Side chains at the interface between a minibinder and a mussel lysozyme

Our target is a lysozyme from the freshwater mussel family Unionidae: MFKLVYVVVLFMVQMPTGAIRKSSADISNECLHCICMVESDCKDPKCVMDLGSLSCGPYQIKDPYWNDCGKPGSSWKECASNKTCAENCMRQYRIRYQNRIGSCSRYCEFQARLHNGGPNGCTTRKSSTDVYWAKVKKCLETGLPWR

Our starting design is a minibinder of 94 residues: QPELTLEQVRQGYLQAAAQREEYNERAGQPDEELSRIVGQMFRVMRQFAEVDQALQRRPTGALERRRAELSAQFQRLLRQAQQRYQELMRELQQ

Backbone model:
Amino acid sequence: MFKLVYVVVLFMVQMPTGAIRKSSADISNECLHCICMVESDCKDPKCVMDLGSLSCGPYQIKDPYWNDCGKPGSSWKECASNKTCAENCMRQYRIRYQNRIGSCSRYCEFQARLHNGGPNGCTTRKSSTDVYWAKVKKCLETGLPWR
Amino acid sequence: QPELTLEQVRQGYLQAAAQREEYNERAGQPDEELSRIVGQMFRVMRQFAEVDQALQRRPTGALERRRAELSAQFQRLLRQAQQRYQELMRELQQ
Repeated sequence: MFKLVYVVVLFMVQMPTGAIRKSSADISNECLHCICMVESDCKDPKCVMDLGSLSCGPYQIKDPYWNDCGKPGSSWKECASNKTCAENCMRQYRIRYQNRIGSCSRYCEFQARLHNGGPNGCTTRKSSTDVYWAKVKKCLETGLPWR
Repeated sequence: QPELTLEQVRQGYLQAAAQREEYNERAGQPDEELSRIVGQMFRVMRQFAEVDQALQRRPTGALERRRAELSAQFQRLLRQAQQRYQELMRELQQ
């Protein structure tokens, strides 16, 4: 009882008031790794047809996603196939939709569900991203492929 | 000093990752050094898990030595992560 009260009070008192959260833009390297493992085994399959539209590169980025992240690189397909460009796009997409975290945790859940389900992946479409998140979570917790 | 089990490696990583996320939340920004150490712990955990699986299929002395090396590397990283986390929490209180 007493120790739990201390922990709760310290946590609440020590939270920065009004601080700008740079961590909303930060995606850990293991989160990126597990997302690319689920998407493509971290390979470059080029562009693959998925539900009537193409998804490209190690992170399987679609054209509308690339548009939302600010169109880095010279084209969608070139950026998606360049791992550094694709990861920058993912960071910008997260920043754009940072207020859509809903009930997702920052320990990669928000990023994974956002990547799979788009801007509402943690809100109105959260249940539709459950299977995808379970795969990424297994990768994070075990260090092994999601399978 | 004793060699870690795979479960101990997984729990050590998960604890360090949770501590990193706690700091990020409280500070409003990530710590680059803690993030680097935790990322290294994840990579070592992956290698440890792969070697441990290979040993279950076919034990060899080379794989046993590799697992012991990875255990020692992980223990060093875990201590570094704990030390950095304690530094960061002390700085938040000042």

Nobody has measured binding here; the structures and outcomes alike come from a predictive model.

Two binder helices lie across the site. The first meets the target's Glu30, Tyr107, Glu141 and Thr142. The second also reaches the target's Glu30, along with His33, Cys34, Leu140, Gly143 and Leu144. Each mutant is made from the best binder so far, which I'll call the current lead, and is compared with it.

We begin with Arg46Lys, in the second helix. The arginine hydrogen-bonds to the target's His33 and rests against Gly143. Carrying Arg46Lys, the binder is predicted to bind better than the starting design, so this becomes the current lead. Lysine touches both residues without the hydrogen bond, and the binder's Phe42 now reaches the target's Gly143. Perhaps the smaller side chain lets the helix settle closer.

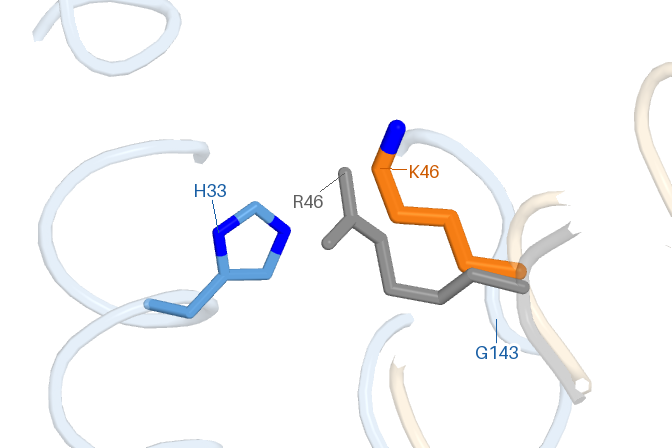
Arg46Lys beside the target's His33 and Gly143, with the old side chain gray, the new one orange and target residues blue. Each close-up shows one of several predicted models, with close polar atoms joined by dashes; the text goes by what most predictions agree on, which may be fewer bonds.

Next door is Met45Phe. The methionine only grazes the target from Leu140 to Gly143. If I had to sum up the prediction in a word, it'd be worse. The ring lies against the target's Glu141, Thr142 and Gly143, but the binder's Arg10 loses its hold on Thr142, and its Phe42 leaves Gly143. The added bulk seems to cost the neighbors their contacts.

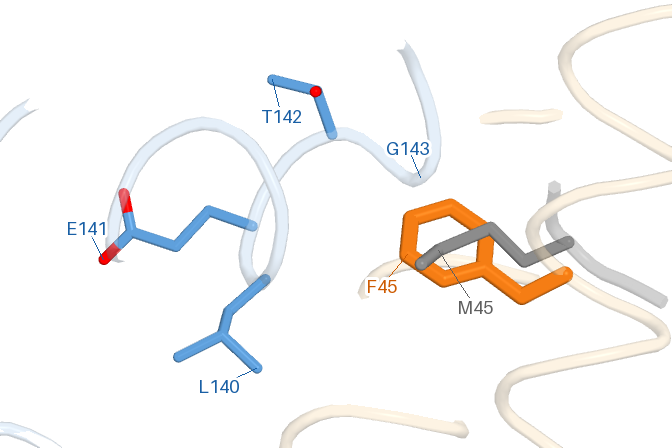
Met45Phe beside target residues Leu140 to Gly143.

Now a pair in the second helix, Phe42Arg and Ala49Lys. The phenylalanine nestles among the target's Glu30, His33, Cys34, Leu140 and Gly143, while the alanine touches Leu144. Once both are made, the binder is expected to grip far more loosely than the current lead. The model cannot place it reliably. Burying a charge where a ring sat is a plausible cause, though either replacement could contribute.

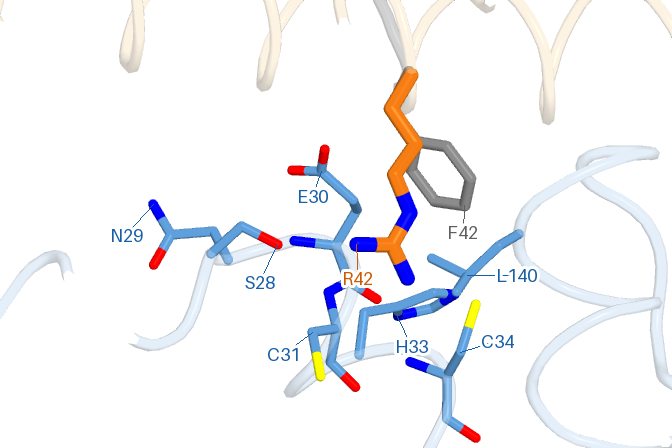
Phe42Arg, overlaid on the earlier pose, near the target's Glu30, His33, Cys34 and Leu140.

Arg20Ile and Gln53Leu also come together. The arginine, in the first helix, forms a salt bridge with the target's Glu30; the glutamine, in the second, leans on Leu144. Predicted binding under this pair is severely impaired, and no dependable arrangement emerges. Isoleucine cannot make that salt bridge, but this mutant doesn't separate the two effects.

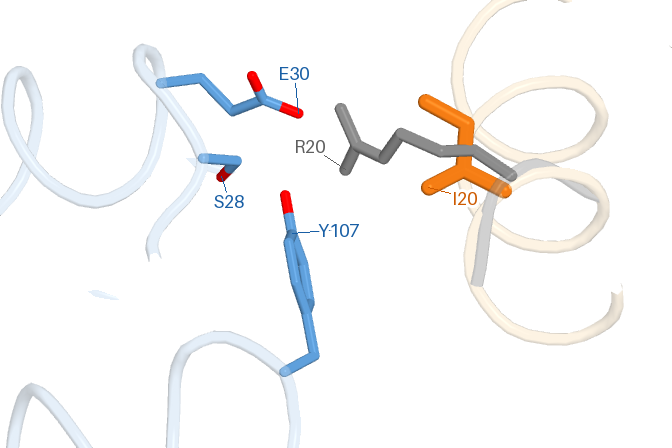
Arg20Ile, overlaid on the earlier pose, near the target's Ser28, Glu30 and Tyr107.

Gly39Tyr puts a ring on the second helix, where glycine hardly reaches the target's Glu30. Carrying it, the binder is modelled to bind better than the current lead, and we keep it alongside Lys46. Tyrosine lies against the target's Asn29 and Glu30, probably filling unused space. The binder's loop gains contacts too: its Gly28 makes a backbone hydrogen bond with target Ser23, its Gln29 meets target Lys22, and its Pro30 meets target Asp26.

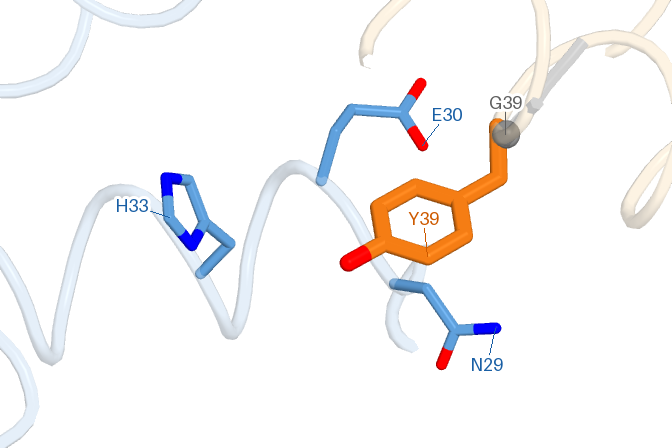
Gly39Tyr beside the target's Asn29, Glu30 and His33.

Take Glu25Pro with Phe42Met. The glutamate, in the first helix, has a backbone hydrogen bond to the target's Arg21 and a salt bridge with Arg106. The phenylalanine now touches the target's Glu30, His33, Cys34, Cys139 and Leu140. My summary of this prediction would be much worse. The binder's position is uncertain. Proline may distort the helix, and methionine may be a poor substitute for a flat ring.

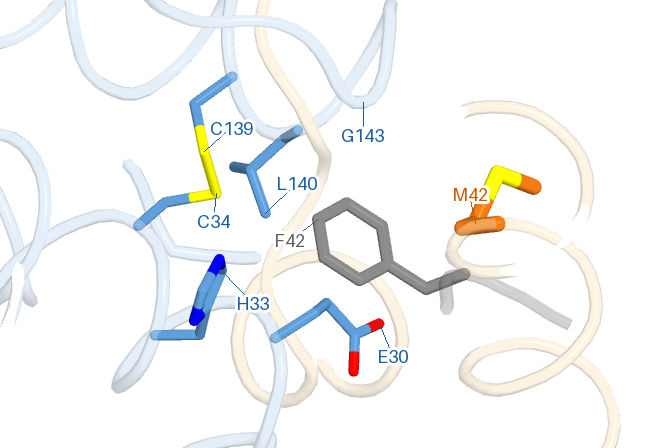
Phe42Met, overlaid on the earlier pose, near the target's His33, Cys34, Cys139 and Leu140.

Another mutant combines Tyr13Lys and Phe42Val. The tyrosine, in the first helix, hydrogen-bonds to the target's Glu30 and Tyr107, and the phenylalanine occupies the pocket I just described. With these made, the computed grip is far looser than the current lead's. There is no trustworthy complex to inspect, but removing two rings presumably strips away much of the packing.

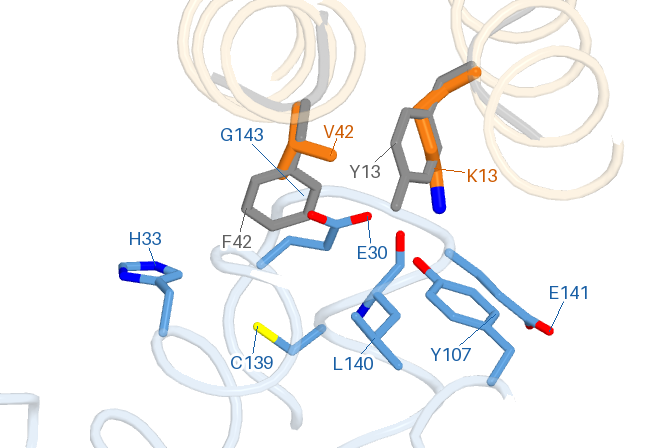
Phe42Val and Tyr13Lys, overlaid on the earlier pose, near the target's Glu30, His33, Tyr107 and Leu140.

Then we have Glu21Asp with Lys46Arg. The glutamate, in the first helix, rests on the target's Tyr107, and the lysine on Gly143. Modelled binding under this pair is impaired. Aspartate adds a backbone hydrogen bond to Tyr107 and arginine regains its bond to target His33. However, the binder's Tyr13 loses its bond to Tyr107, and its Gln29 leaves target Lys22. Those losses may outweigh the gains.

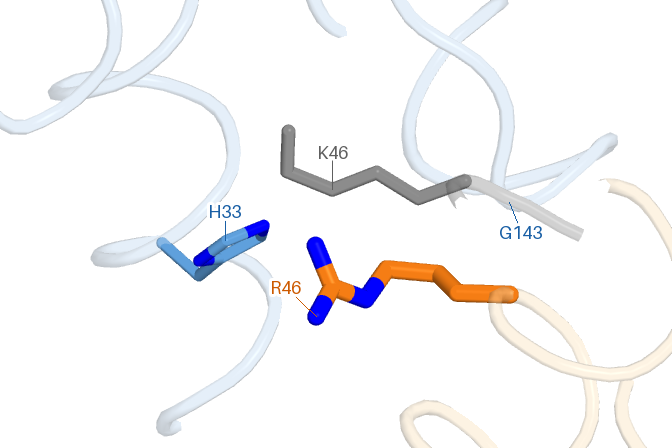
Lys46Arg beside the target's His33 and Gly143.

Arg20Asn changes only the residue that pairs with the target's Glu30. Carrying it, the binder is predicted to bind far worse than the current lead. Asparagine finds no lasting contact, and the binder's Tyr13 stops resting against Glu30. A short, neutral side chain apparently lacks the reach and charge this spot needs.

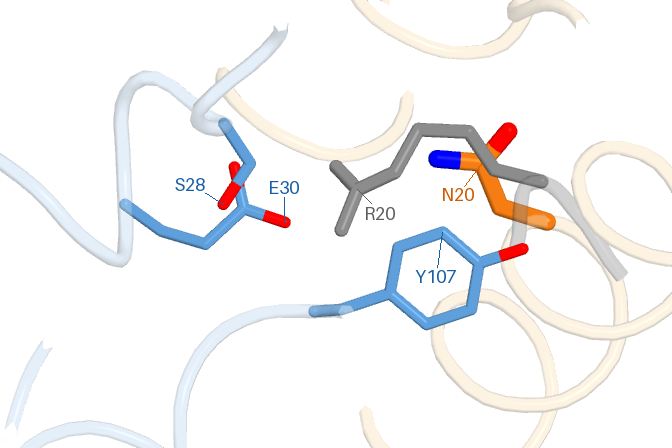
Arg20Asn near the target's Ser28, Glu30 and Tyr107.

Phe42Leu swaps the ring beside the target's His33, Cys34 and Leu140 for a branched hydrophobic group. Put briefly, the prediction is much worse, with no reliable placement of the binder. Since this replacement stands alone, it suggests that greasiness is insufficient and that the ring's size and shape matter.

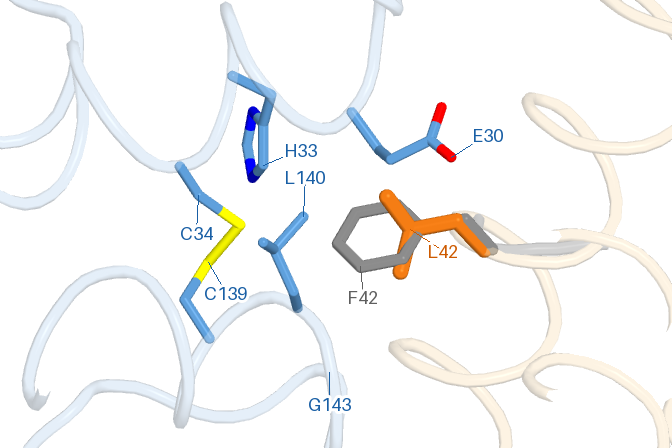
Phe42Leu, overlaid on the earlier pose, near the target's His33, Cys34, Cys139 and Leu140.

Gln29Glu takes us to the binder's loop, where glutamine touches the target's Lys22. Once it is made, the binder is expected to grip about as tightly as the current lead, which we retain. Glutamate merely brushes target Ser23 and forms no salt bridge with the lysine, so this side chain probably contributes little.

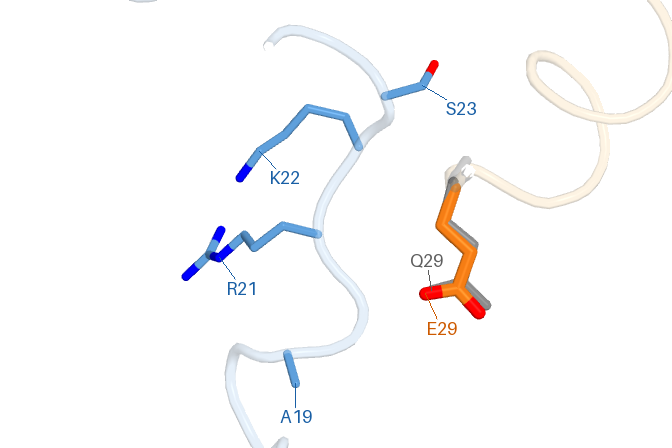
Gln29Glu near the target's Arg21, Lys22 and Ser23.

With Met45Tyr we revisit a methionine that now rests on the target's Thr142. Computed binding under this replacement is impaired. Tyrosine hydrogen-bonds to the target's backbone at Glu141 and Gly143, yet the binder's Arg10 shifts from Thr142 to Glu141, and its Tyr13 loses packing against target Glu30. As with phenylalanine, a ring here seems to disturb its surroundings.

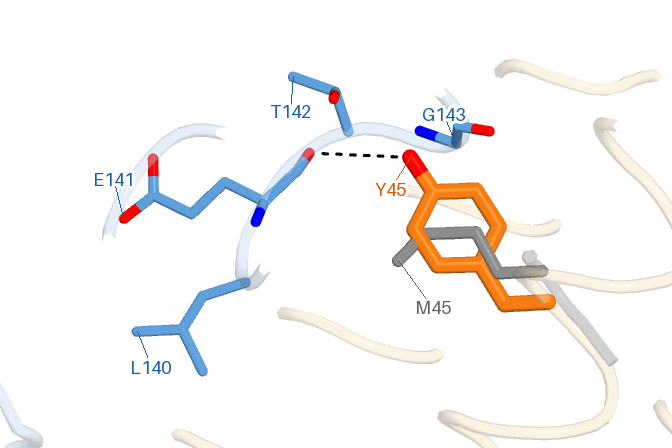
Met45Tyr beside target residues Leu140 to Gly143.

Now consider Met45Phe with Lys46Arg, replacing residues that touch the target's Thr142 and Gly143, respectively. Carrying both, the binder is predicted to bind worse than the current lead. The ring covers target Glu141 to Gly143 and arginine bonds to His33, but the binder's Arg10 again leaves Thr142. That recurring loss may explain the result.

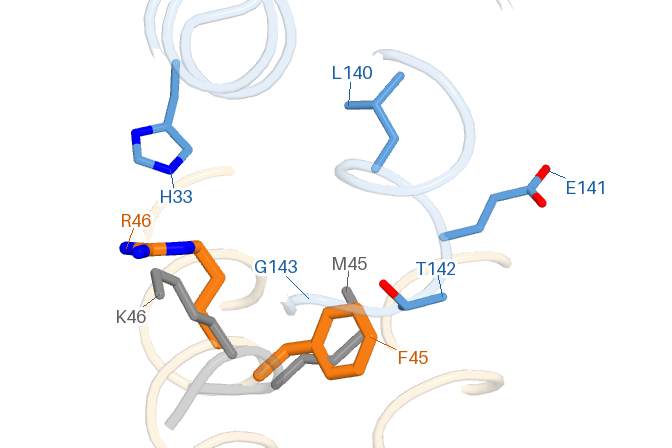
Met45Phe and Lys46Arg beside the target's His33 and Leu140 to Gly143.

Tyr13Phe also comes paired with Lys46Arg. The tyrosine hydrogen-bonds to the target's Glu30 and Tyr107, and the lysine touches Gly143. In a word, the prediction is better, and both replacements enter the current lead. Phenylalanine stays against Glu30 without either hydrogen bond, while arginine recovers its bond to target His33. The binder's Glu21 also ends up near the like-charged target Asp26. Perhaps the hydroxyl's bonds scarcely repay the cost of shedding water, but I can't credit either replacement alone.

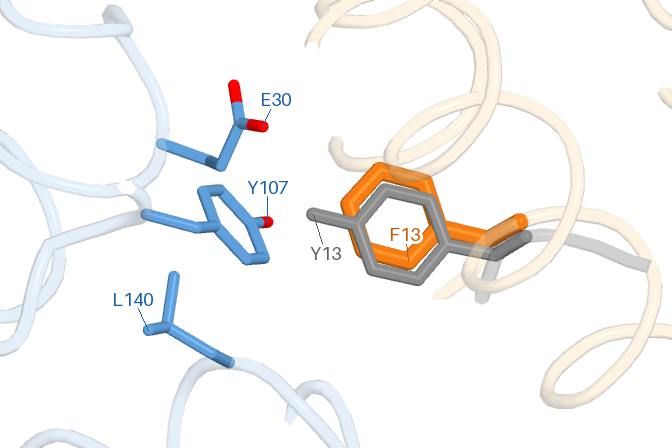
Tyr13Phe beside the target's Glu30, Tyr107 and Leu140.

Arg20Val returns to the salt bridge with the target's Glu30. Once it is made, the binder is expected to grip far more loosely than the current lead. Valine makes no consistent contact, and the binder's Arg10 loses its hydrogen bond to target Thr142. The missing charge pair is the likely cause, consistent with the isoleucine and asparagine mutants.

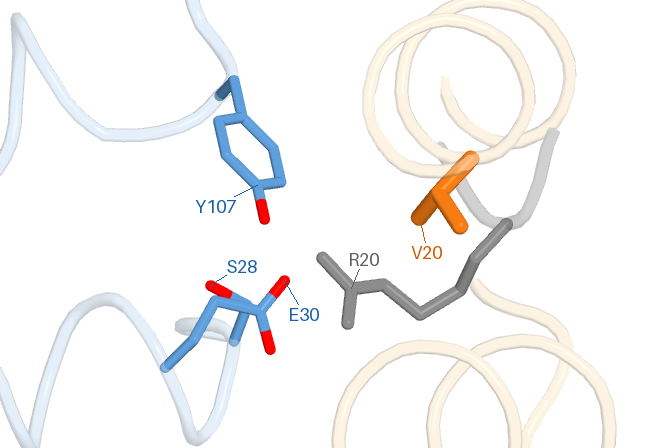
Arg20Val near the target's Ser28, Glu30 and Tyr107.

Glu50Gln removes a charge from the second helix, where glutamate just skims the target's Leu144. Predicted binding under Glu50Gln is preserved, and the current lead stands. Glutamine makes equally little contact, which suggests a peripheral position.

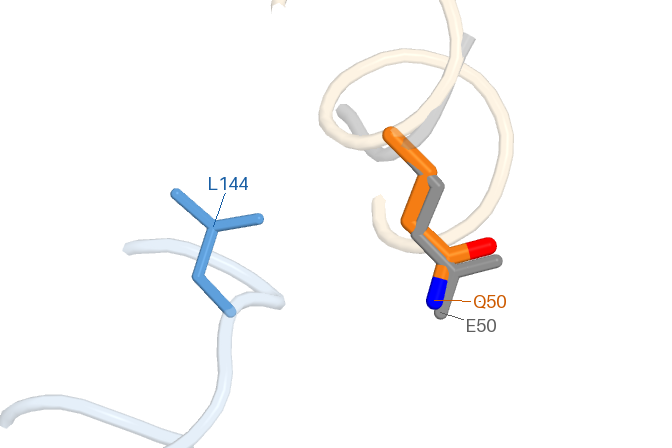
Glu50Gln near the target's Leu144.

The best design overall therefore carries Tyr13Phe and Gly39Tyr, with position 46 back at its original arginine. It is predicted to bind far better than the start, and here is its sequence: QPELTLEQVRQGFLQAAAQREEYNERAGQPDEELSRIVYQMFRVMRQFAEVDQALQRRPTGALERRRAELSAQFQRLLRQAQQRYQELMRELQQ

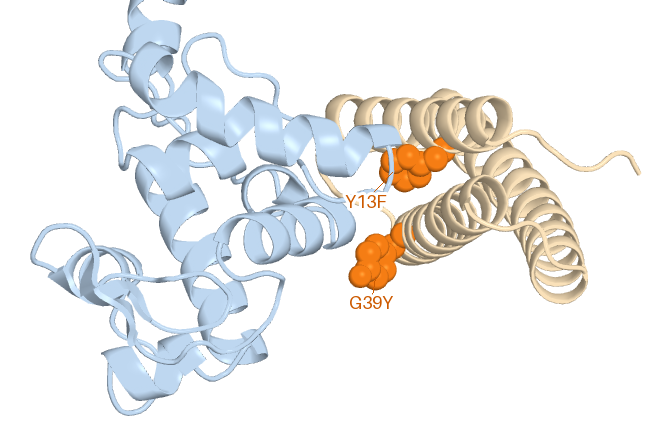
The final complex, with the target pale blue, the binder pale orange, and the binder's Phe13 and Tyr39 side chains as orange spheres.

So what does this target want? The predictions favor two anchors on the binder: phenylalanine at 42, fitted against the target's His33, Cys34, Cys139 and Leu140, and a long, positive arginine at 20, paired with the target's Glu30. Around that glutamate they favor rings, namely tyrosine at binder position 39 and phenylalanine at 13, the latter tested only with arginine at 46. Both lysine and arginine appear at 46 in favored designs, and binder positions 29 and 50 tolerate swaps between glutamine and glutamate. What the predictions discourage is replacing either anchor, or putting a ring at binder position 45, where added contact repeatedly comes with Arg10 losing its hold on the target's Thr142.